Mutations in a minibinder designed against UPF0147 protein GQ566_00045

The target was UPF0147 protein GQ566_00045 from unclassified Methanosarcinales.

Target sequence: MMPMSIKETVEQCNIILDTILNDTSVPRNIRHAADEIKKNLSNENESISFRAATSLNILNKITNDPNMPMHTRTLVWNLASQFEMIAVEE

Starting binder sequence: SSELEEILKDRKKLKKLMKKLAEEEVEKAKKEGVDPKKVKEIALLEVGGIIYHIAKNVFKEMASSEEEFQRLLHKQNKRSQEVLKEVKNE

This is the structural model for those sequences.
Amino acid sequence: MMPMSIKETVEQCNIILDTILNDTSVPRNIRHAADEIKKNLSNENESISFRAATSLNILNKITNDPNMPMHTRTLVWNLASQFEMIAVEE
Amino acid sequence: SSELEEILKDRKKLKKLMKKLAEEEVEKAKKEGVDPKKVKEIALLEVGGIIYHIAKNVFKEMASSEEEFQRLLHKQNKRSQEVLKEVKNE
């Protein structure tokens, strides 16, 4: 088994976050959440597990937003999968 | 539900499903005007999100407890990430 490294996972998350941030069809509150998550992931004062758990909490606040485009929703699901994996890894 | 669980747990069937979804997501991304250089990368990220969403629904119906649900989902999430990486590298 060769699971993705934490570094590879963070890189993939940043690709998703940048895609959301640069998509003008995405409502401002959702782009704001994506920006908060990017800052949270960069906070080296916290463990990676803590950063993932707090980022997942931010995602949960926007997951059911009816104004989120479907293509953004699938990307948000991917972010949730990555953060759940990291948060469980201690 | 039983059919979906079988597909999710069998790496060969899961890979086949992911490839089919990726073809569909590439076409959607092209129609939405996604940068041609990024289409495959974005499509695969969306496939990862779609599979995660399907897995949540399947295991939510199957599990007898929240603990069992999280265990099944975590195990599936690891499998799905490994298979998706194989699809990306082909």
């Amino acid at each position: 088994m060769m699971p993705m490294s934490i570094k590879e996972t963070v890189e993939q998350c940043n690709i998703i976050l940048d895609t959301i941030l640069n998509d003008t069809s995405v409502p401002r509150n959702i782009r704001h959440a994506a920006d908060e998550i990017k800052k949270n992931l960069s906070n080296e004062n916290e463990s990676i597990s803590f950063r993932a758990a707090t980022s997942l909490n931010i995602l949960n606040k926007i997951t059911n937003d009816p104004n989120m485009p479907m293509h953004t929703r699938t990307l948000v699901w991917n972010l949730a999968s990555q953060f759940e994996m990291i948060a469980v890894e201690e | 539900s039983s059919e979906l669980e079988e597909i999710l747990k069998d790496r060969k069937k899961l890979k086949k499903l992911m490839k089919k979804l990726a073809e569909e997501e590439v076409e959607k991304a092209k129609k939405e005007g996604v940068d041609p250089k990024k289409v495959k990368e974005i499509a695969l990220l969306e496939v990862g999100g779609i599979i995660y969403h399907i897995a949540k629904n399947v295991f939510k119906e199957m599990a007898s407890s929240e603990e069992e649900f999280q265990r099944l989902l975590h195990k599936q999430n690891k499998r799905s990430q490994e298979v998706l990486k194989e699809v990306k590298n082909e």

All structures and binding effects described here were predicted by computation, not measured.

The first variant carried I50->G in the binder's third helix, where the isoleucine had rested against target T74. The modelled interaction became much weaker. Glycine only grazed target W77, and binder N77 lost its packing against target S81. Removing the side chain probably cost both nonpolar contact and helix stability. The starting design remained the current lead.

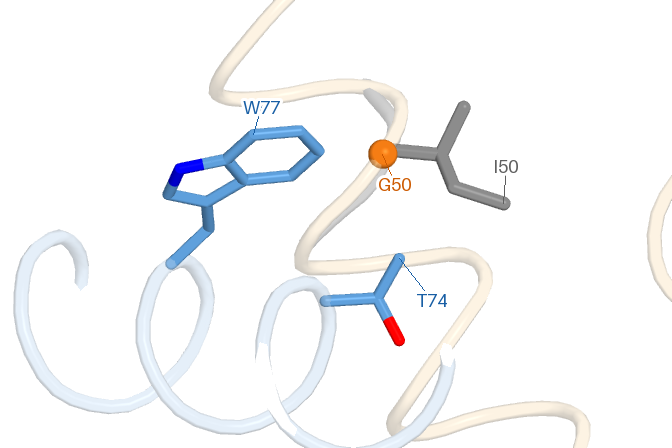
Binder I50->G near target T74 and W77, with the old side chain gray, the new one orange and target residues blue. Only one of the repeated predictions is pictured each time, with dashes for its possible hydrogen bonds; the text counts only contacts that most of the models share.

Y52->E replaced a tyrosine on the same helix that lay across target W77, A80, S81 and E84 and hydrogen-bonded to E84. This weakened the modelled interaction sharply, and no reliable bound arrangement emerged. Glutamate lacks the ring that covered this patch, and its negative charge was likely unwelcome beside target E84.

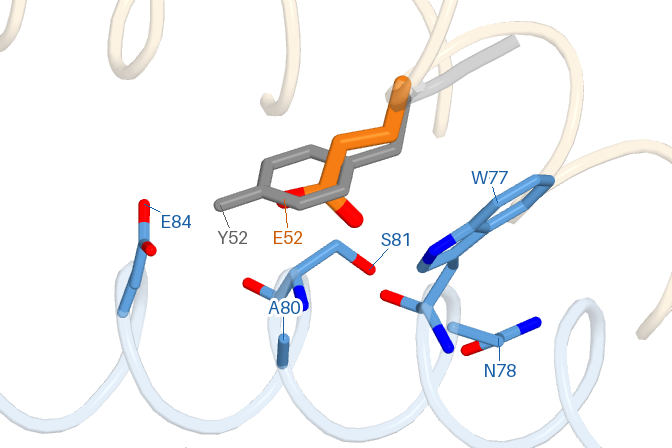
Binder Y52->E, overlaid on the current lead's pose, with target W77, N78, A80, S81 and E84.

G49->T + L73->N altered two lightly engaged positions. The glycine, in the third helix, had skimmed target T74, W77 and N78, and the leucine, in the fourth, had brushed target E84. The modelled interaction was far weaker, and the binder could not be placed with confidence. Threonine may have crowded a close approach between helices, or asparagine may have destabilized the binder's fold; the pair did not separate these possibilities.

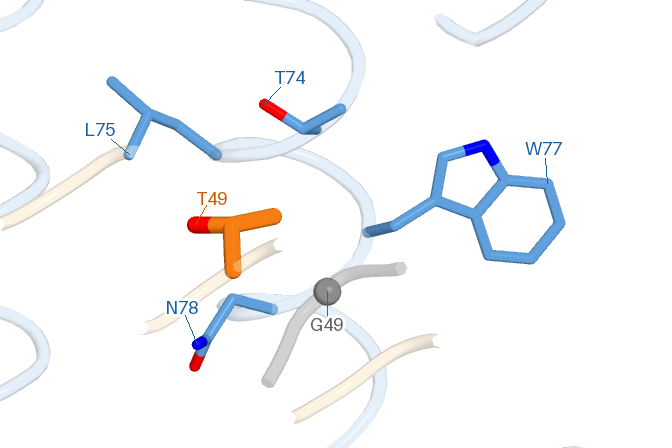
Binder G49->T with target T74, L75, W77 and N78.

H74->Y changed a fourth-helix histidine that sat against target M85 and V88. The modelled interaction grew stronger, and this variant became the current lead. Tyrosine kept the contact with target M85 and reached target E89, packing against it and forming a hydrogen bond. The longer, hydroxyl-tipped ring plausibly outweighed what was lost, including the hydrogen bond and packing that binder N77 had made with target S81.

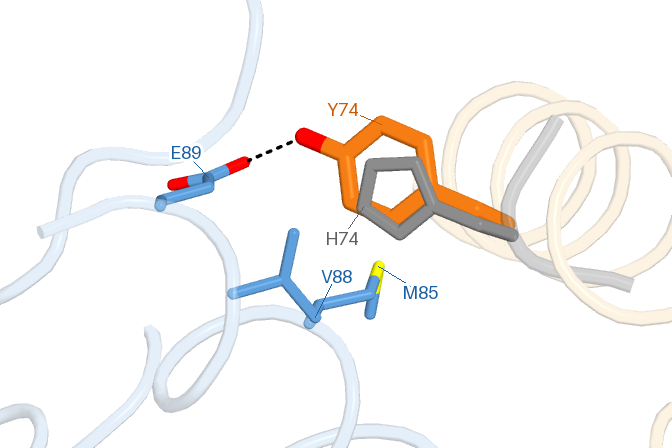
Binder H74->Y with target M85, V88 and E89.

I42->V + N77->D modified a third-helix isoleucine in contact with target T19 and a fourth-helix asparagine in contact with target M85. A large weakening of the modelled interaction followed, leaving no dependable pose. Valine shortens the nonpolar reach, while aspartate would bring a negative charge near target E84. Either could have been responsible.

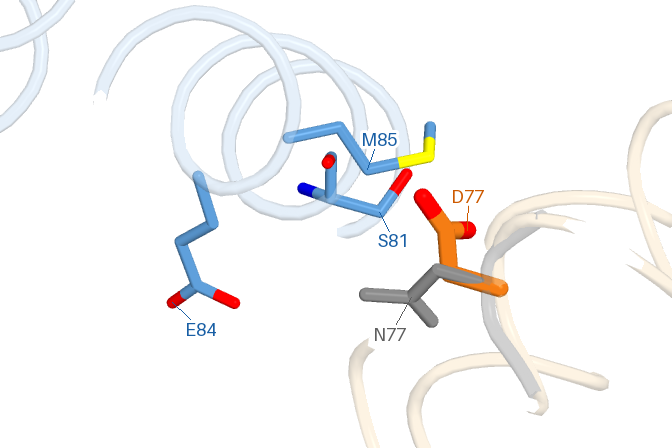
Binder N77->D, overlaid on the current lead's pose, with target S81, E84 and M85.

R11->A removed a second-helix arginine that had no persistent contact with the target. The modelled interaction was essentially unchanged, and the mutation was not kept. Alanine made no lasting contact either, consistent with a position that contributed little. Elsewhere, binder Q81 gained packing against target M85, and binder Y74 lost its packing against target E89.

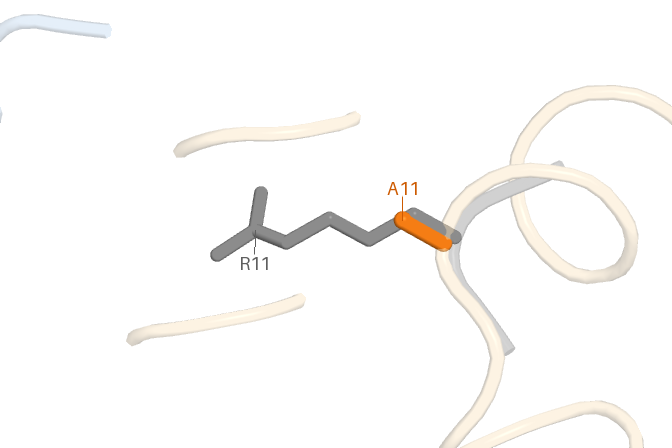
Binder R11->A, with no target residue close enough to be drawn.

E32->I + H53->Y replaced a second-helix glutamate lying against target H71 and a third-helix histidine lying against target W77. The modelled interaction held at about the same strength, so the current lead stood. Each new side chain kept its predecessor's partner, while binder Y74 again stopped packing against target E89. Both sites appeared to accept a less polar substitute, although opposing effects could have cancelled.

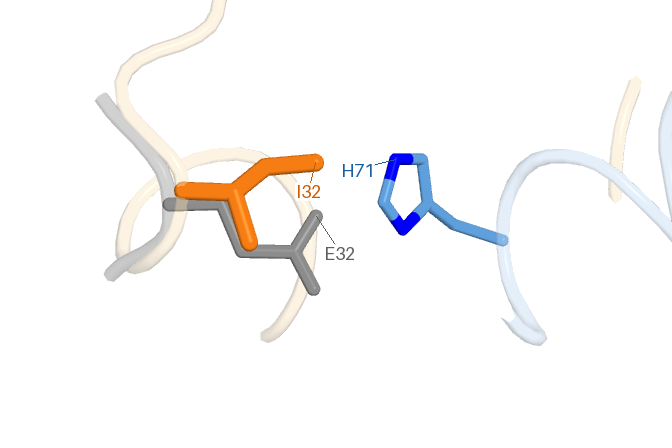
Binder E32->I with target H71.

I42->K + E82->N changed the isoleucine against target T19 and a fourth-helix glutamate with no regular target partner. The modelled interaction weakened. Lysine made only glancing contact with target T19, whereas the new asparagine packed against target P3. Binder Q81 and Y74 shifted their contacts as they had with R11->A. Loss of the branched, nonpolar contact at position 42 was a plausible cause, but it was not tested alone.

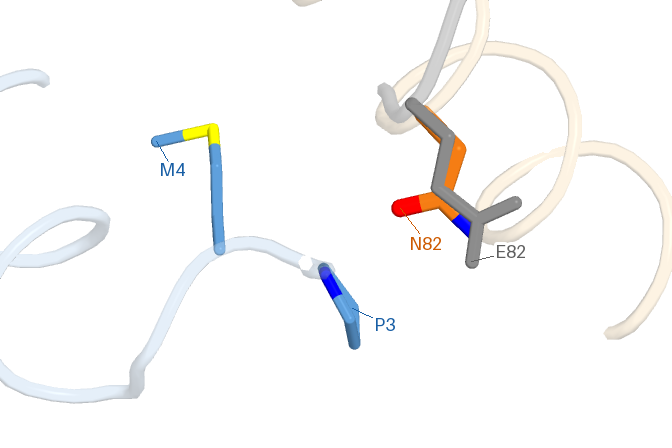
Binder E82->N with target P3 and M4.

E32->T + L45->T put threonine in place of the glutamate beside target H71 and of a third-helix leucine. That leucine had nestled against target Q12, I15 and I16, with a backbone hydrogen bond to target N78. The result was a much weaker modelled interaction and no credible placement of the binder. A short, polar side chain probably covered the target's isoleucines poorly, though the mutation at position 32 may have contributed.

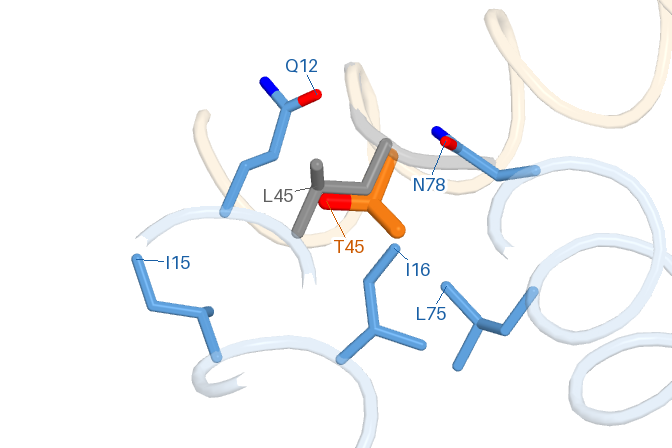
Binder L45->T, overlaid on the current lead's pose, with target Q12, I15, I16, L75 and N78.

L45->I exchanged the same leucine, seated on target Q12, I15 and I16, for its isomer. The modelled interaction became far weaker. Isoleucine packed against target I16 and N78 and kept the backbone hydrogen bond, but lost target Q12 and I15. Nearby, binder E46 came away from target L75, and binder I50 from target T74. Shape evidently mattered as well as hydrophobicity: branching next to the backbone, a feature shared with threonine, may have disturbed how the helix sat.

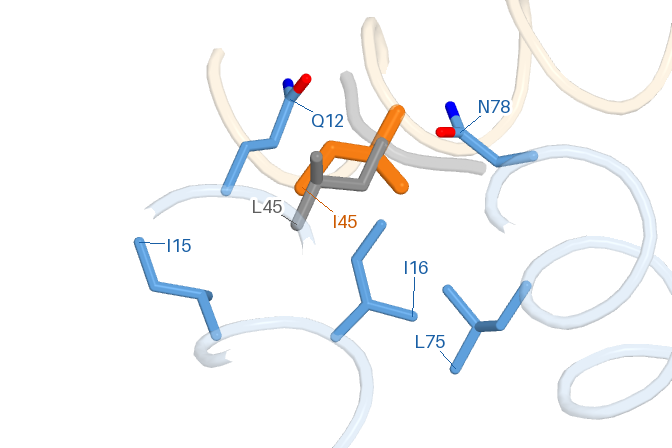
Binder L45->I with target Q12, I15, I16, L75 and N78.

E46->R + Q81->Y replaced a third-helix glutamate resting on target L75 and a fourth-helix glutamine that touched target M4 and hydrogen-bonded to target Q82. The modelled interaction dropped steeply in strength, and the pose became uncertain. The charge reversal at position 46 or the bulky ring at position 81 could each have disrupted the fit.

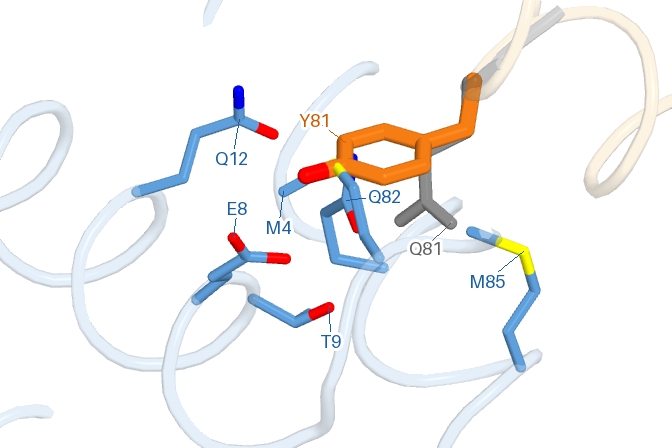
Binder Q81->Y, overlaid on the current lead's pose, with target M4, E8, T9, Q12, Q82 and M85.

Q81->F changed only the glutamine that contacted target M4 and Q82. The modelled interaction was again much weaker, with no well-defined complex. Phenylalanine cannot replace the amide's hydrogen bond and probably needed more room than the site offered. This suggested that the aromatic ring alone could have accounted for the preceding result.

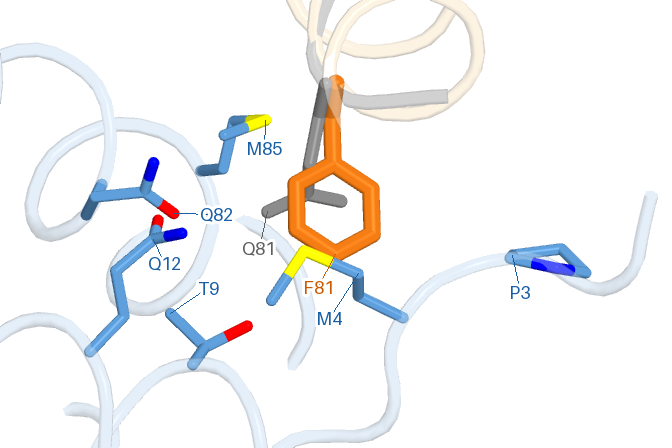
Binder Q81->F, overlaid on the current lead's pose, with target P3, M4, T9, Q12, Q82 and M85.

G49->M added a long, flexible side chain where glycine had lightly touched target T74, W77 and N78. It left the modelled interaction far weaker and the binder without a reliable position. Taken with the earlier threonine variant, this suggested that glycine's value lay in its small size, which let the third helix approach the target closely.

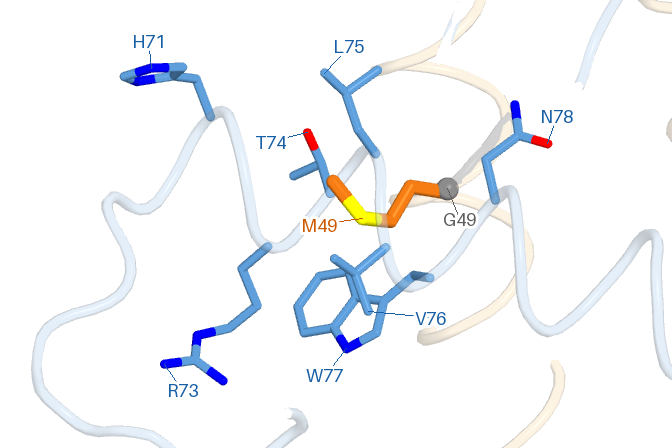
Binder G49->M, overlaid on the current lead's pose, with target residues including T74, W77 and N78.

E32->Q + Q81->N neutralized the glutamate against target H71 and shortened the glutamine that contacted target M4 and Q82. The modelled interaction strengthened, and this variant, which retained Y74, became the current lead. Binder Q32 added a hydrogen bond to its packing against target H71, while binder N81 preserved the contact with target M4 and the hydrogen bond to target Q82. Binder R11 and E82 now touched target M1, and binder N77 regained target S81, although binder Y74 lost its packing against target E89. The added hydrogen bond and the more compact amide may both have helped, but neither mutation was isolated.

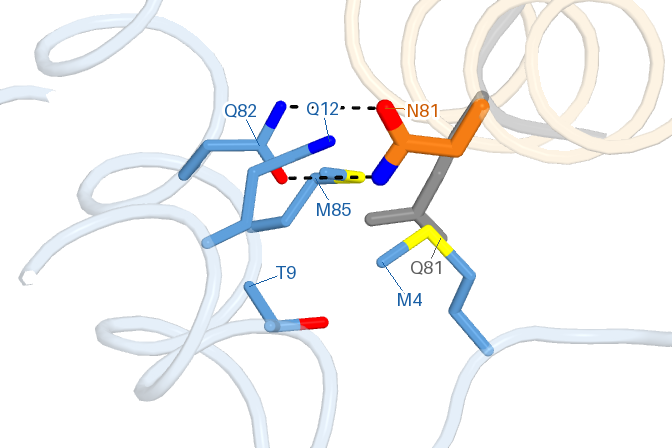
Binder Q81->N with target M4, T9, Q12, Q82 and M85.

K85->R replaced a fourth-helix lysine that formed a salt bridge with target E8. There was no appreciable change in the modelled interaction, and lysine was retained. Arginine kept the salt bridge, packed against target M4 and hydrogen-bonded to the backbone of target M2, while binder R11 lost target M1. The shared positive charge probably mattered more than these contacts with the target's N-terminal loop.

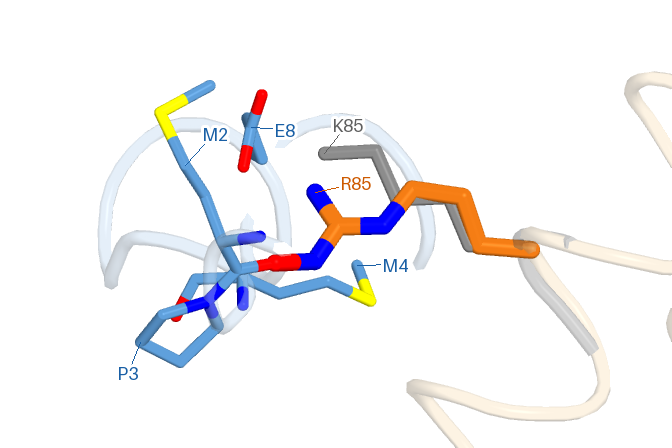
Binder K85->R with target M2, P3, M4 and E8.

E46->Y + L73->M changed the glutamate on target L75 and the leucine that brushed target E84. The modelled interaction stayed about level, and neither mutation was carried forward. Tyrosine spread across target H71, T74 and L75, methionine found no stable partner, and binder N77 gained a hydrogen bond to the backbone of target S81. However, binder Q32 lost target H71 entirely, and binder E41 lost target I15. The ring appeared to gain its contacts at the expense of existing ones.

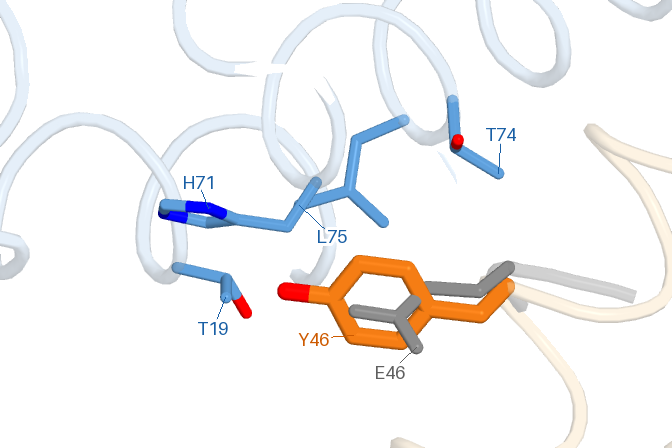
Binder E46->Y with target T19, H71, T74 and L75.

E46->D + N77->G shortened the glutamate on target L75 and removed the side chain of the asparagine lying against target S81 and M85. The modelled interaction weakened greatly, and no trustworthy pose remained. Aspartate may have fallen short of target L75, and glycine would give up the asparagine's packing. Both also tend to destabilize helices, so the loss could not be assigned to one.

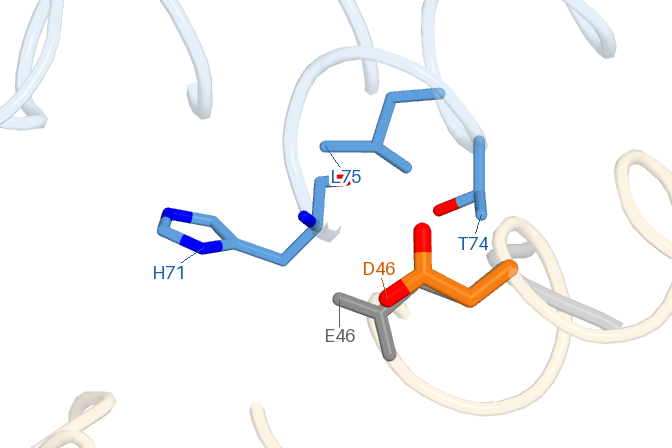
Binder E46->D, overlaid on the current lead's pose, with target H71, T74 and L75.

The best design overall carried E32->Q + H74->Y + Q81->N. Its modelled interaction was much stronger than that of the starting design, and its interface was predicted with confidence.

Final binder sequence: SSELEEILKDRKKLKKLMKKLAEEEVEKAKKQGVDPKKVKEIALLEVGGIIYHIAKNVFKEMASSEEEFQRLLYKQNKRSNEVLKEVKNE

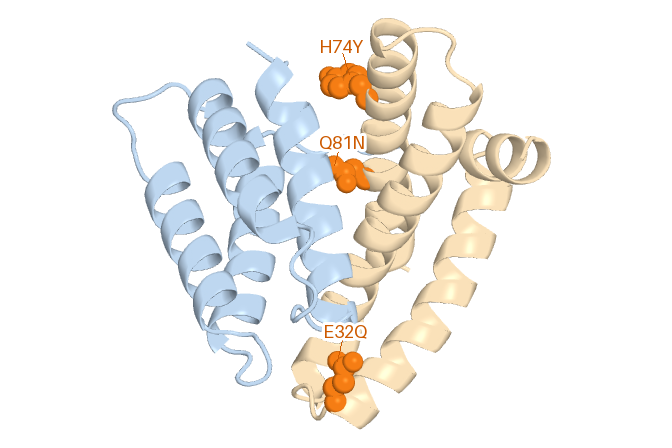
The final complex, with the target pale blue, the binder pale orange and side chains that differ from the start as orange spheres.

The predictions favored a closely fitted third helix on the binder: leucine at 45 against target Q12 and I16, glycine at 49 near target T74, W77 and N78, isoleucine at 50 against target T74, and tyrosine at 52 across target W77 and E84. Paired mutations gave less direct support for keeping isoleucine at 42 and asparagine at 77. On the binder's fourth helix, the predictions favored tyrosine at 74 reaching target E89 and a small amide at 81 bonding to target Q82, with either lysine or arginine at 85 facing target E8. Glutamine at binder position 32 appeared to suit target H71, while positions 11 and 53 seemed more permissive.

The predictions argued against added bulk at binder position 49, branching next to the backbone at 45, glycine at 50, an acidic replacement at 52 and aromatic rings at 81. They favored preserving this close fit and adding hydrogen bonds around its edges, since extra contacts alone did not reliably strengthen the modelled interaction.